# A minibinder at the strand edge of Dvul_2148

The binder covered an exposed β-strand and the neighbouring helix of Dvul_2148, a UPF0102 protein from Nitratidesulfovibrio vulgaris. The strand offered backbone hydrogen bonds, while the helix presented both charged and nonpolar side chains.

Target sequence: MVDARHATGQHGEDEAAALLQRTGHRIIARNWRHGGLELDIICETGDTIVFVEVKTRAAHGLTSPTDALTHQKRHRLIRAARAWLAAADAWDRACRFDLVCVTQRGATCTLEHITDAFDLTETLGGGDTSWQPW

Starting minibinder, 91 residues: MSRVEIAVRDPRDDSVLVLVIHRVPGESPEEFAALVKAEQAAMLEAAAEAWGSFDVAYASLDGEPLSEPELAERIGAPELESVAAYLRRRR

Modelled complex:
Amino acid sequence: MVDARHATGQHGEDEAAALLQRTGHRIIARNWRHGGLELDIICETGDTIVFVEVKTRAAHGLTSPTDALTHQKRHRLIRAARAWLAAADAWDRACRFDLVCVTQRGATCTLEHITDAFDLTETLGGGDTSWQPW
Amino acid sequence: MSRVEIAVRDPRDDSVLVLVIHRVPGESPEEFAALVKAEQAAMLEAAAEAWGSFDVAYASLDGEPLSEPELAERIGAPELESVAAYLRRRR
Repeated sequence: MVDARHATGQHGEDEAAALLQRTGHRIIARNWRHGGLELDIICETGDTIVFVEVKTRAAHGLTSPTDALTHQKRHRLIRAARAWLAAADAWDRACRFDLVCVTQRGATCTLEHITDAFDLTETLGGGDTSWQPW
Repeated sequence: MSRVEIAVRDPRDDSVLVLVIHRVPGESPEEFAALVKAEQAAMLEAAAEAWGSFDVAYASLDGEPLSEPELAERIGAPELESVAAYLRRRR
């Protein structure tokens, strides 16, 4: 039983990556870490870099982005994305944040890919305005 | 072992909802087909409630892309309702 729970977590991220690939995204990196910052999946579609957070849940219905990503989590994700863009020397790329919510119920799994899951302008409020469109 | 995927898309923003079902050991083909039908119906209702309208993003069996009729035939569920038929009936 314990192994099934651990496998479920990894299974959810694997399923999210597969979904992104089937919908025209190229995976650049998974589970990227830098100085305590984390990004679950980094991919691209066209000219856009997409940072994807993967969340496992047991909720009914479709996910509200507000319920899935707190303001503090959004700030952490933006800091992590900035660190990745710096490391990749990719500051000139358009970027967005997406969410994949995974619900596992026995042999059934539902994935919900929510594009453009939060407003970077609202989250960034004031401060450094020299960054890319986010 | 068999793995079915059915995915629908909100064409307005390309959000996607995917249903993945694995056939478990000991499950008969009939039991698996019934599960797929029930779960797909629930997924279509959720998408309709949230988005109103949507289309098929993809369907597959064991990683092989299939049309909805091909999937229905392969799993022995010839009466699996297509997304288009569902939306027509719901209107």

All structures and effects on binding were computed with a model, not measured. Each variant was built on the best design so far and compared with it.

## The pairing strand and the target's helix

D14T/V18Y was far less likely to bind, by the model. Val18, on the binder's second strand, had rested against target Leu19 and Leu111, whereas binder Asp14 had only grazed target Thr115. Tyrosine may have been too bulky, but the variant could not be placed reliably enough to tell.

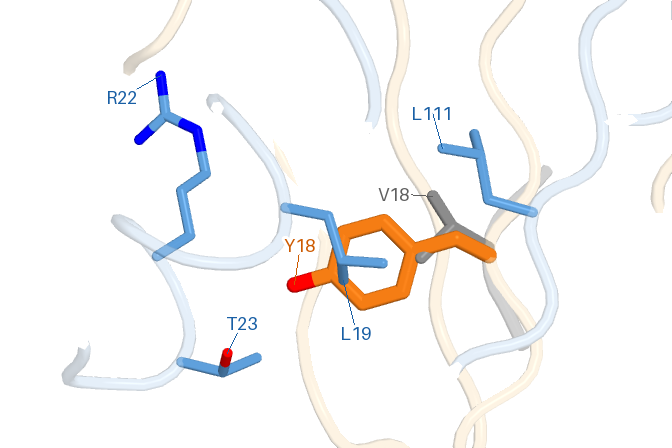
V18Y, with the old side chain gray, the new one orange, and target Leu19, Arg22, Thr23 and Leu111 blue. The close-ups each come from a single predicted structure, whose polar contacts are dashed; the discussion ignores those that don't recur across predictions.

R3N/E5W also made predicted binding far less likely. On the binder's first strand, Arg3 and Glu5 had formed salt bridges with target Glu15 and Arg22, respectively. No dependable binding arrangement emerged, plausibly because both complementary charges were gone.

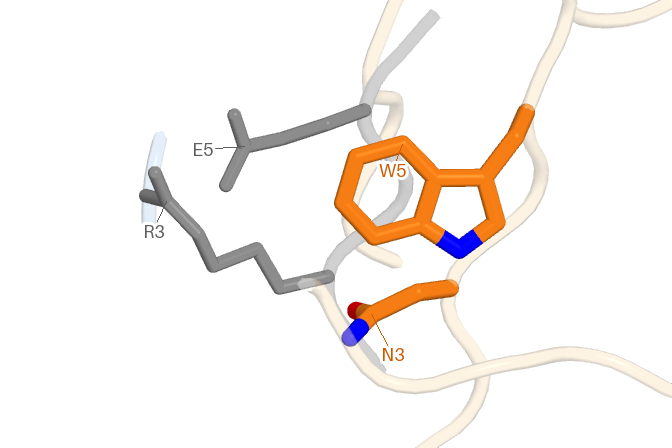
R3N/E5W, with the old binder laid onto the new pose.

S15R/H22D left the modelled likelihood of binding about the same. Binder Arg15 reached further than serine, forming a salt bridge with target Glu112 and leaning on Ile114. At the strand's other end, binder Asp22 kept the backbone bond to target Ala107 but sat near the like charge of target Glu15. These effects may have cancelled, and neither substitution was kept.

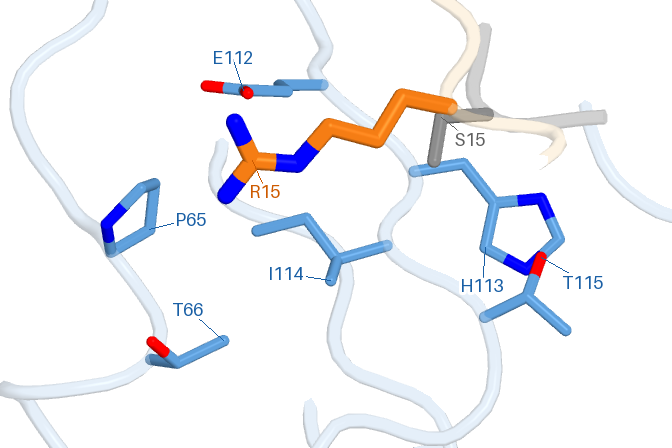
S15R beside target Glu112, His113, Ile114 and Thr115.

The model judged S15Y/V18F/V20I far less likely to bind. All three larger side chains found more target surface: binder Tyr15 met Ile114 and Thr115, Phe18 added Thr23, and Ile20 added Glu15 and Leu111. However, binder Glu5 now lay near target Glu15. Crowding and repulsion may have outweighed the extra packing.

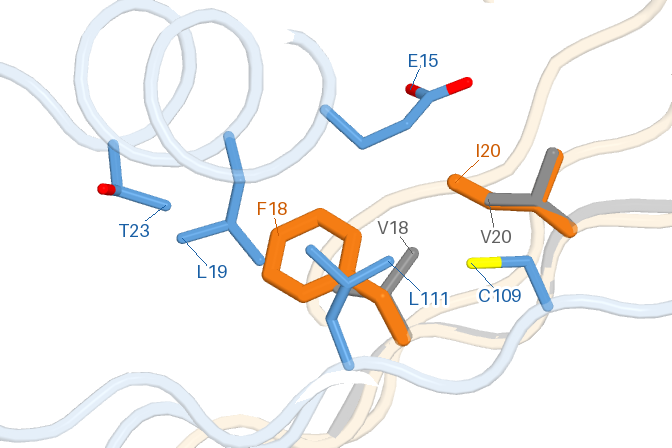
V18F/V20I among target Glu15, Leu19, Thr23, Cys109 and Leu111.

## The flanks of the paired strands

With E5S/I6Y, binding was predicted to be less likely. Binder Ser5 offered target Arg22 a hydrogen bond in place of the salt bridge, and binder Tyr6 made no lasting target contact. Packing against target Leu62 and Cys109 was also lost. Giving up the charge pair was a plausible cost, and the starting design remained the best so far.

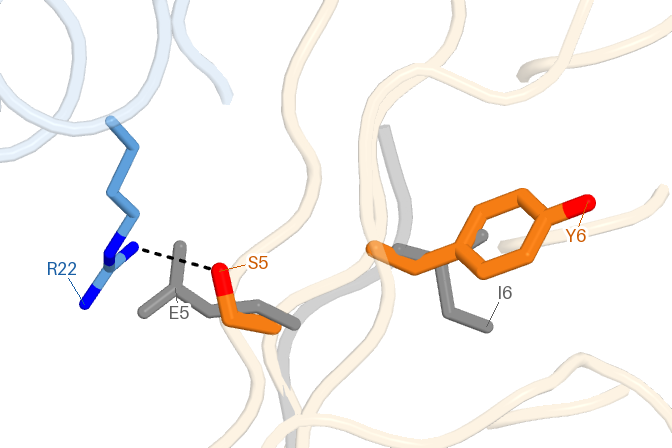
E5S/I6Y with target Arg22.

S15N/A50K was more likely to bind, by the model, and became the best design so far. Where serine had only brushed the target, binder Asn15 hydrogen-bonded to both the backbone and side chain of target Thr115. On the binder's first helix, Lys50 exchanged alanine's contact with target Leu62 for a salt bridge to target Glu112. Binder Gly63 also gained a backbone hydrogen bond to target Arg22. Either substitution could have supplied the benefit.

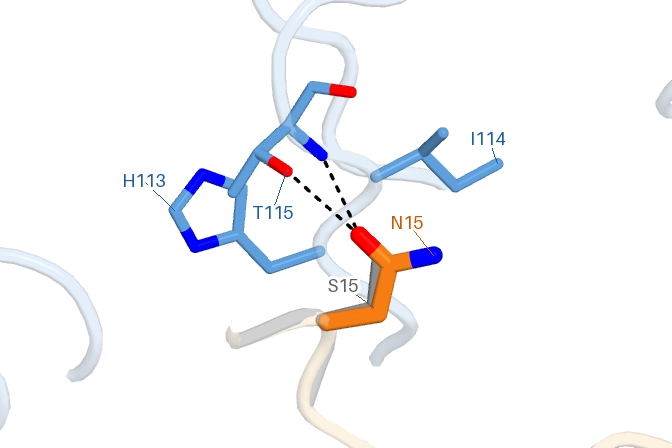
S15N beside target His113, Ile114 and Thr115.

V20F/E39S lowered the computed likelihood of binding. Binder Phe20 added packing against target Cys109 and Leu111, but Ser39, on the binder's first helix, lost glutamate's salt bridge to target Arg105 and most of its contact with Thr108. Contacts with target Arg22 and Thr23 also lapsed, perhaps because the ring shifted the binder.

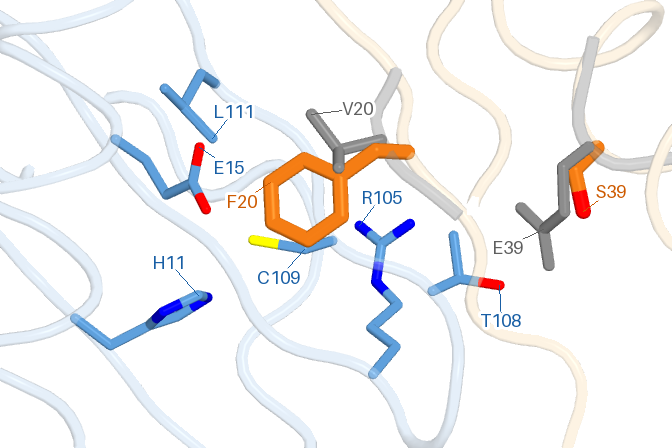
V20F/E39S with target Glu15, Arg105, Thr108, Cys109 and Leu111.

V20S/I21L was about as likely to bind in the model, and was not retained. Binder Ser20 gave up valine's contact with target Glu15 but preserved the backbone bond to Cys109, while binder Leu21 settled against target Thr108. This suggested that position 20 served mainly through its backbone.

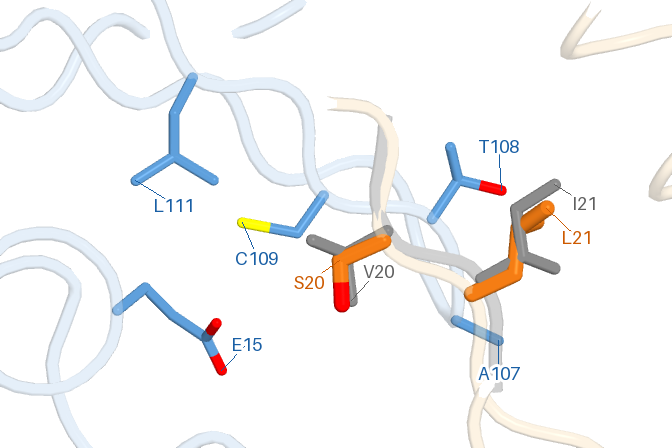
V20S/I21L with target Glu15, Thr108 and Cys109.

N15S/G63E came out of the model less likely to bind. Binder Ser15 maintained both hydrogen bonds to target Thr115, but Glu63, in a binder loop, lost glycine's backbone bond to target Arg22. Binder Tyr58 also parted from target Thr23. The loop seemed the likelier cause, since glycine permits backbone shapes that other residues resist.

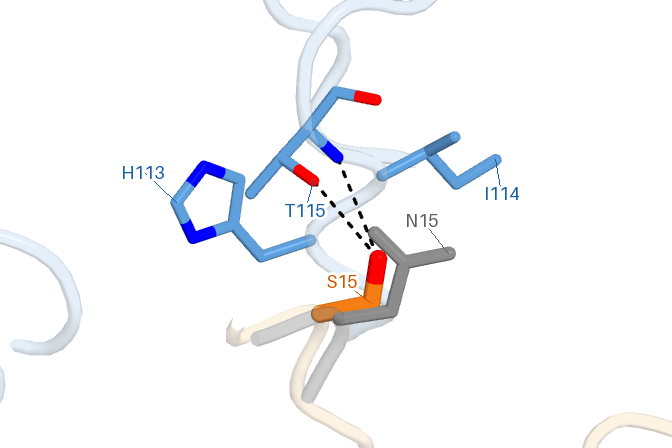
N15S beside target His113, Ile114 and Thr115.

## Around target Glu15 and the strand ends

L19V/H22D was slightly more likely to bind, by the model, and both substitutions were carried forward. Binder Val19, like leucine, only skimmed target Thr108 to Thr110, and binder Asp22 kept histidine's backbone bond to target Ala107. The contacts did not explain the small gain.

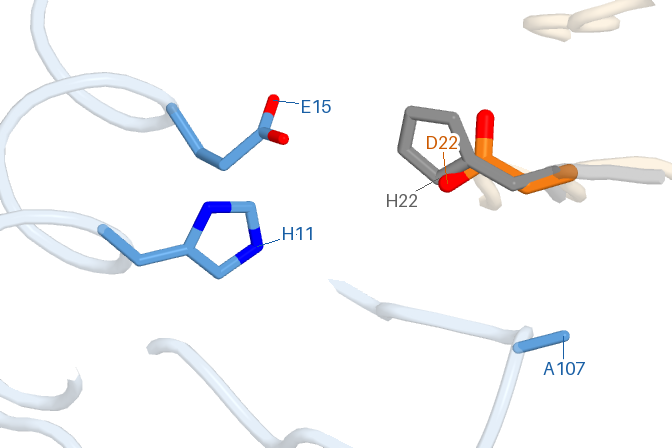
H22D with target His11, Glu15 and Ala107.

Predicted binding became less likely with E5W/V19Q. Binder Gln19 gained a hydrogen bond to target Thr110, and binder Trp5 lay across target Glu15, Ala18 and Leu19. Yet the salt bridges to target Arg22 and Arg105 disappeared, and binder Val16 and Tyr58 left target Leu19. The new contacts apparently did not repay these losses.

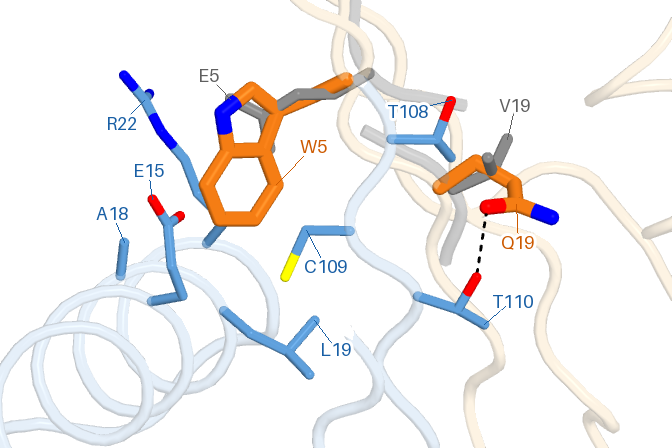
E5W/V19Q with target Glu15, Ala18, Leu19, Arg22 and Thr110.

N15W/V20E/D22W was far less likely to bind, according to the model. Binder Trp15 touched target Ile114 but forfeited the hydrogen bonds to Thr115, while binder Trp22 kept the backbone bond to target Ala107. Binder Glu20 and Glu5 both lay near target Glu15, forming an acidic cluster that was probably repulsive.

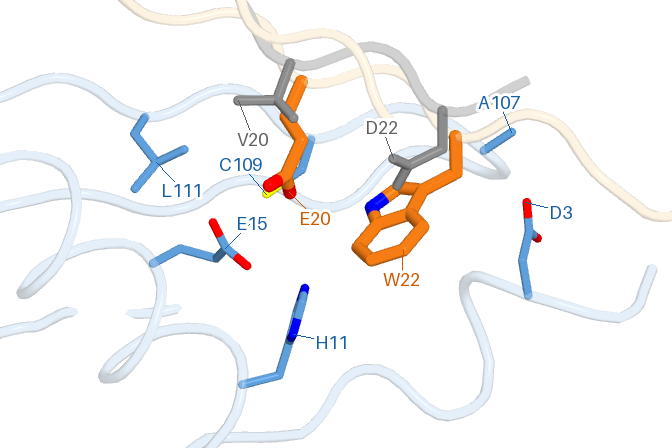
V20E/D22W with target Glu15, Ala107, Cys109 and Leu111.

The model rated R3K/N15Y less likely to bind. Binder Lys3 preserved the salt bridge to target Glu15, although binder Glu5 drew near that same acid. Binder Tyr15 replaced hydrogen bonding with packing against target Ile114 and Thr115, and contacts with target Leu19 were lost. An aromatic ring seemed a poor substitute for a short polar group.

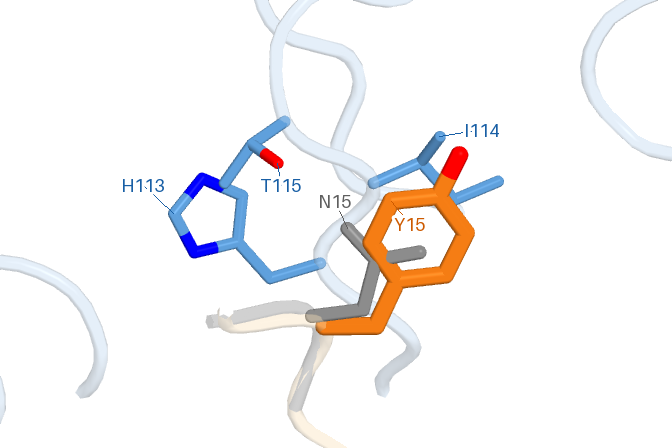
N15Y beside target His113, Ile114 and Thr115.

## The second strand and its adjoining loops

D13T/V18A/V24E made binding more likely in the model and became the best design so far. Binder Ala18 retained its backbone bond and packing with target Leu111, though it and binder Val16 no longer reached target Leu19. In the binder's loops, Thr13 kept the backbone bond to target Thr115, and Glu24 made fuller contact with target Ala107. A smaller residue may have let the strands sit together more easily, but its effect was not isolated.

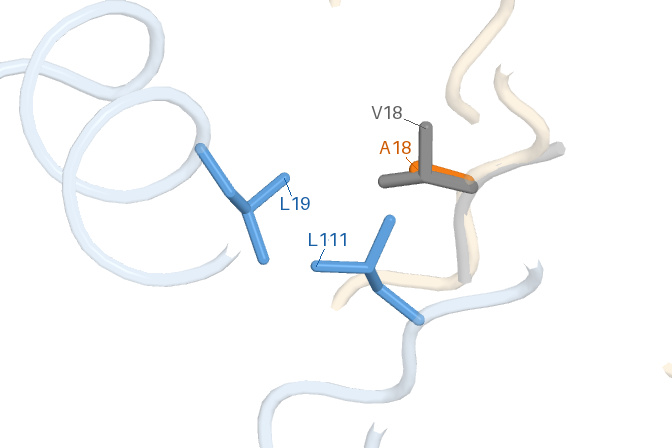
V18A beside target Leu19 and Leu111.

N15S/I21V/P29D made little difference to the predicted likelihood of binding and was set aside. Binder Ser15 again held both hydrogen bonds to target Thr115, suggesting that serine could stand in for asparagine. Binder Val21 and Leu35 gained contact with target Thr108, while Asp29, on the binder's first helix, had no steady target partner.

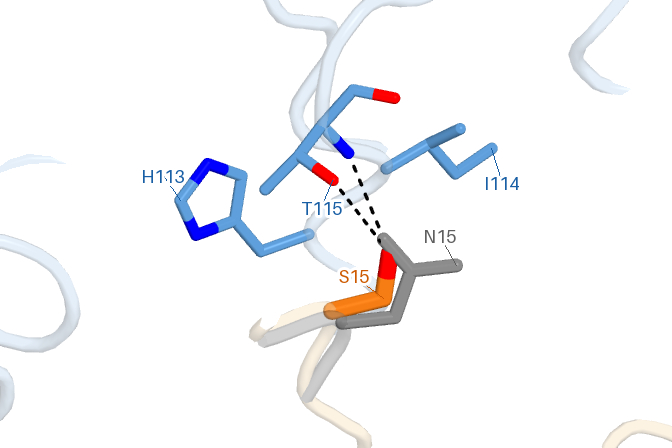
N15S with target His113, Ile114 and Thr115.

V16I/L35I was likewise about as likely to bind, by the model, and was not kept. Binder Ile16 added packing against target Thr23 and His113 to its backbone bond with His113, without evident benefit. Binder Ile35, like leucine, scarcely reached target Thr108.

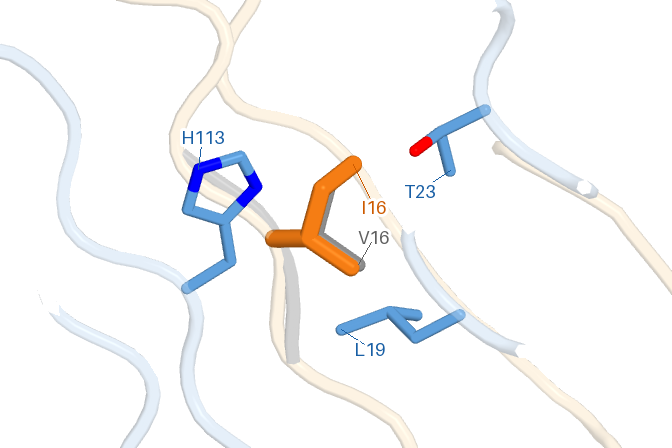
V16I among target Leu19, Thr23 and His113.

## The whole interface

The best design overall carried D13T/S15N/V18A/L19V/H22D/V24E/A50K. By the model, it was far more likely to bind than the start, and its interface was confidently predicted.

Final sequence: MSRVEIAVRDPRTDNVLAVVIDREPGESPEEFAALVKAEQAAMLEAAAEKWGSFDVAYASLDGEPLSEPELAERIGAPELESVAAYLRRRR

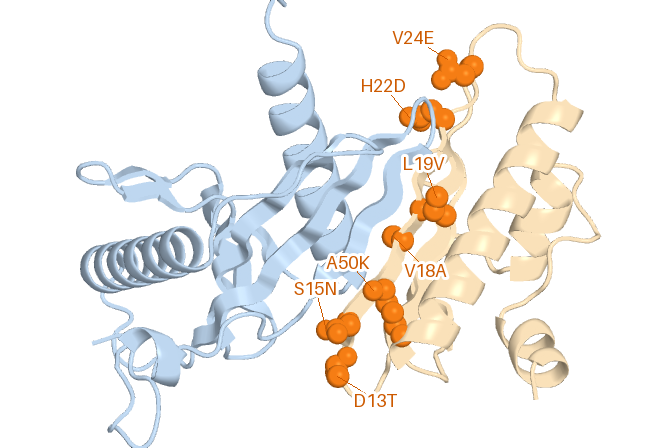
The final complex, with the target pale blue, the binder pale orange and side chains that differ from the start as orange spheres.

The predictions favored a binder strand whose positions 16, 18, 20 and 22 paired through the backbone with target His113, Leu111, Cys109 and Ala107. Small side chains suited its centre: alanine at 18, and valine or serine at 20. At binder position 15, asparagine or serine could hydrogen-bond to target Thr115.

Around that strand, the favored design matched binder Arg3, Glu5 and Lys50 to the opposite charges of target Glu15, Arg22 and Glu112. It also kept binder Tyr58 against the target's helix, Glu39 against target Thr108, and glycine at 63.

Variants were predicted to fare worse when they removed binder Glu5, put aromatic rings at 15 or 18, or placed a larger or acidic residue at 20. Because substitutions always came in groups, these preferences were inferred from recurring patterns, in which matched charges and an uncrowded strand appeared to matter more than extra packing.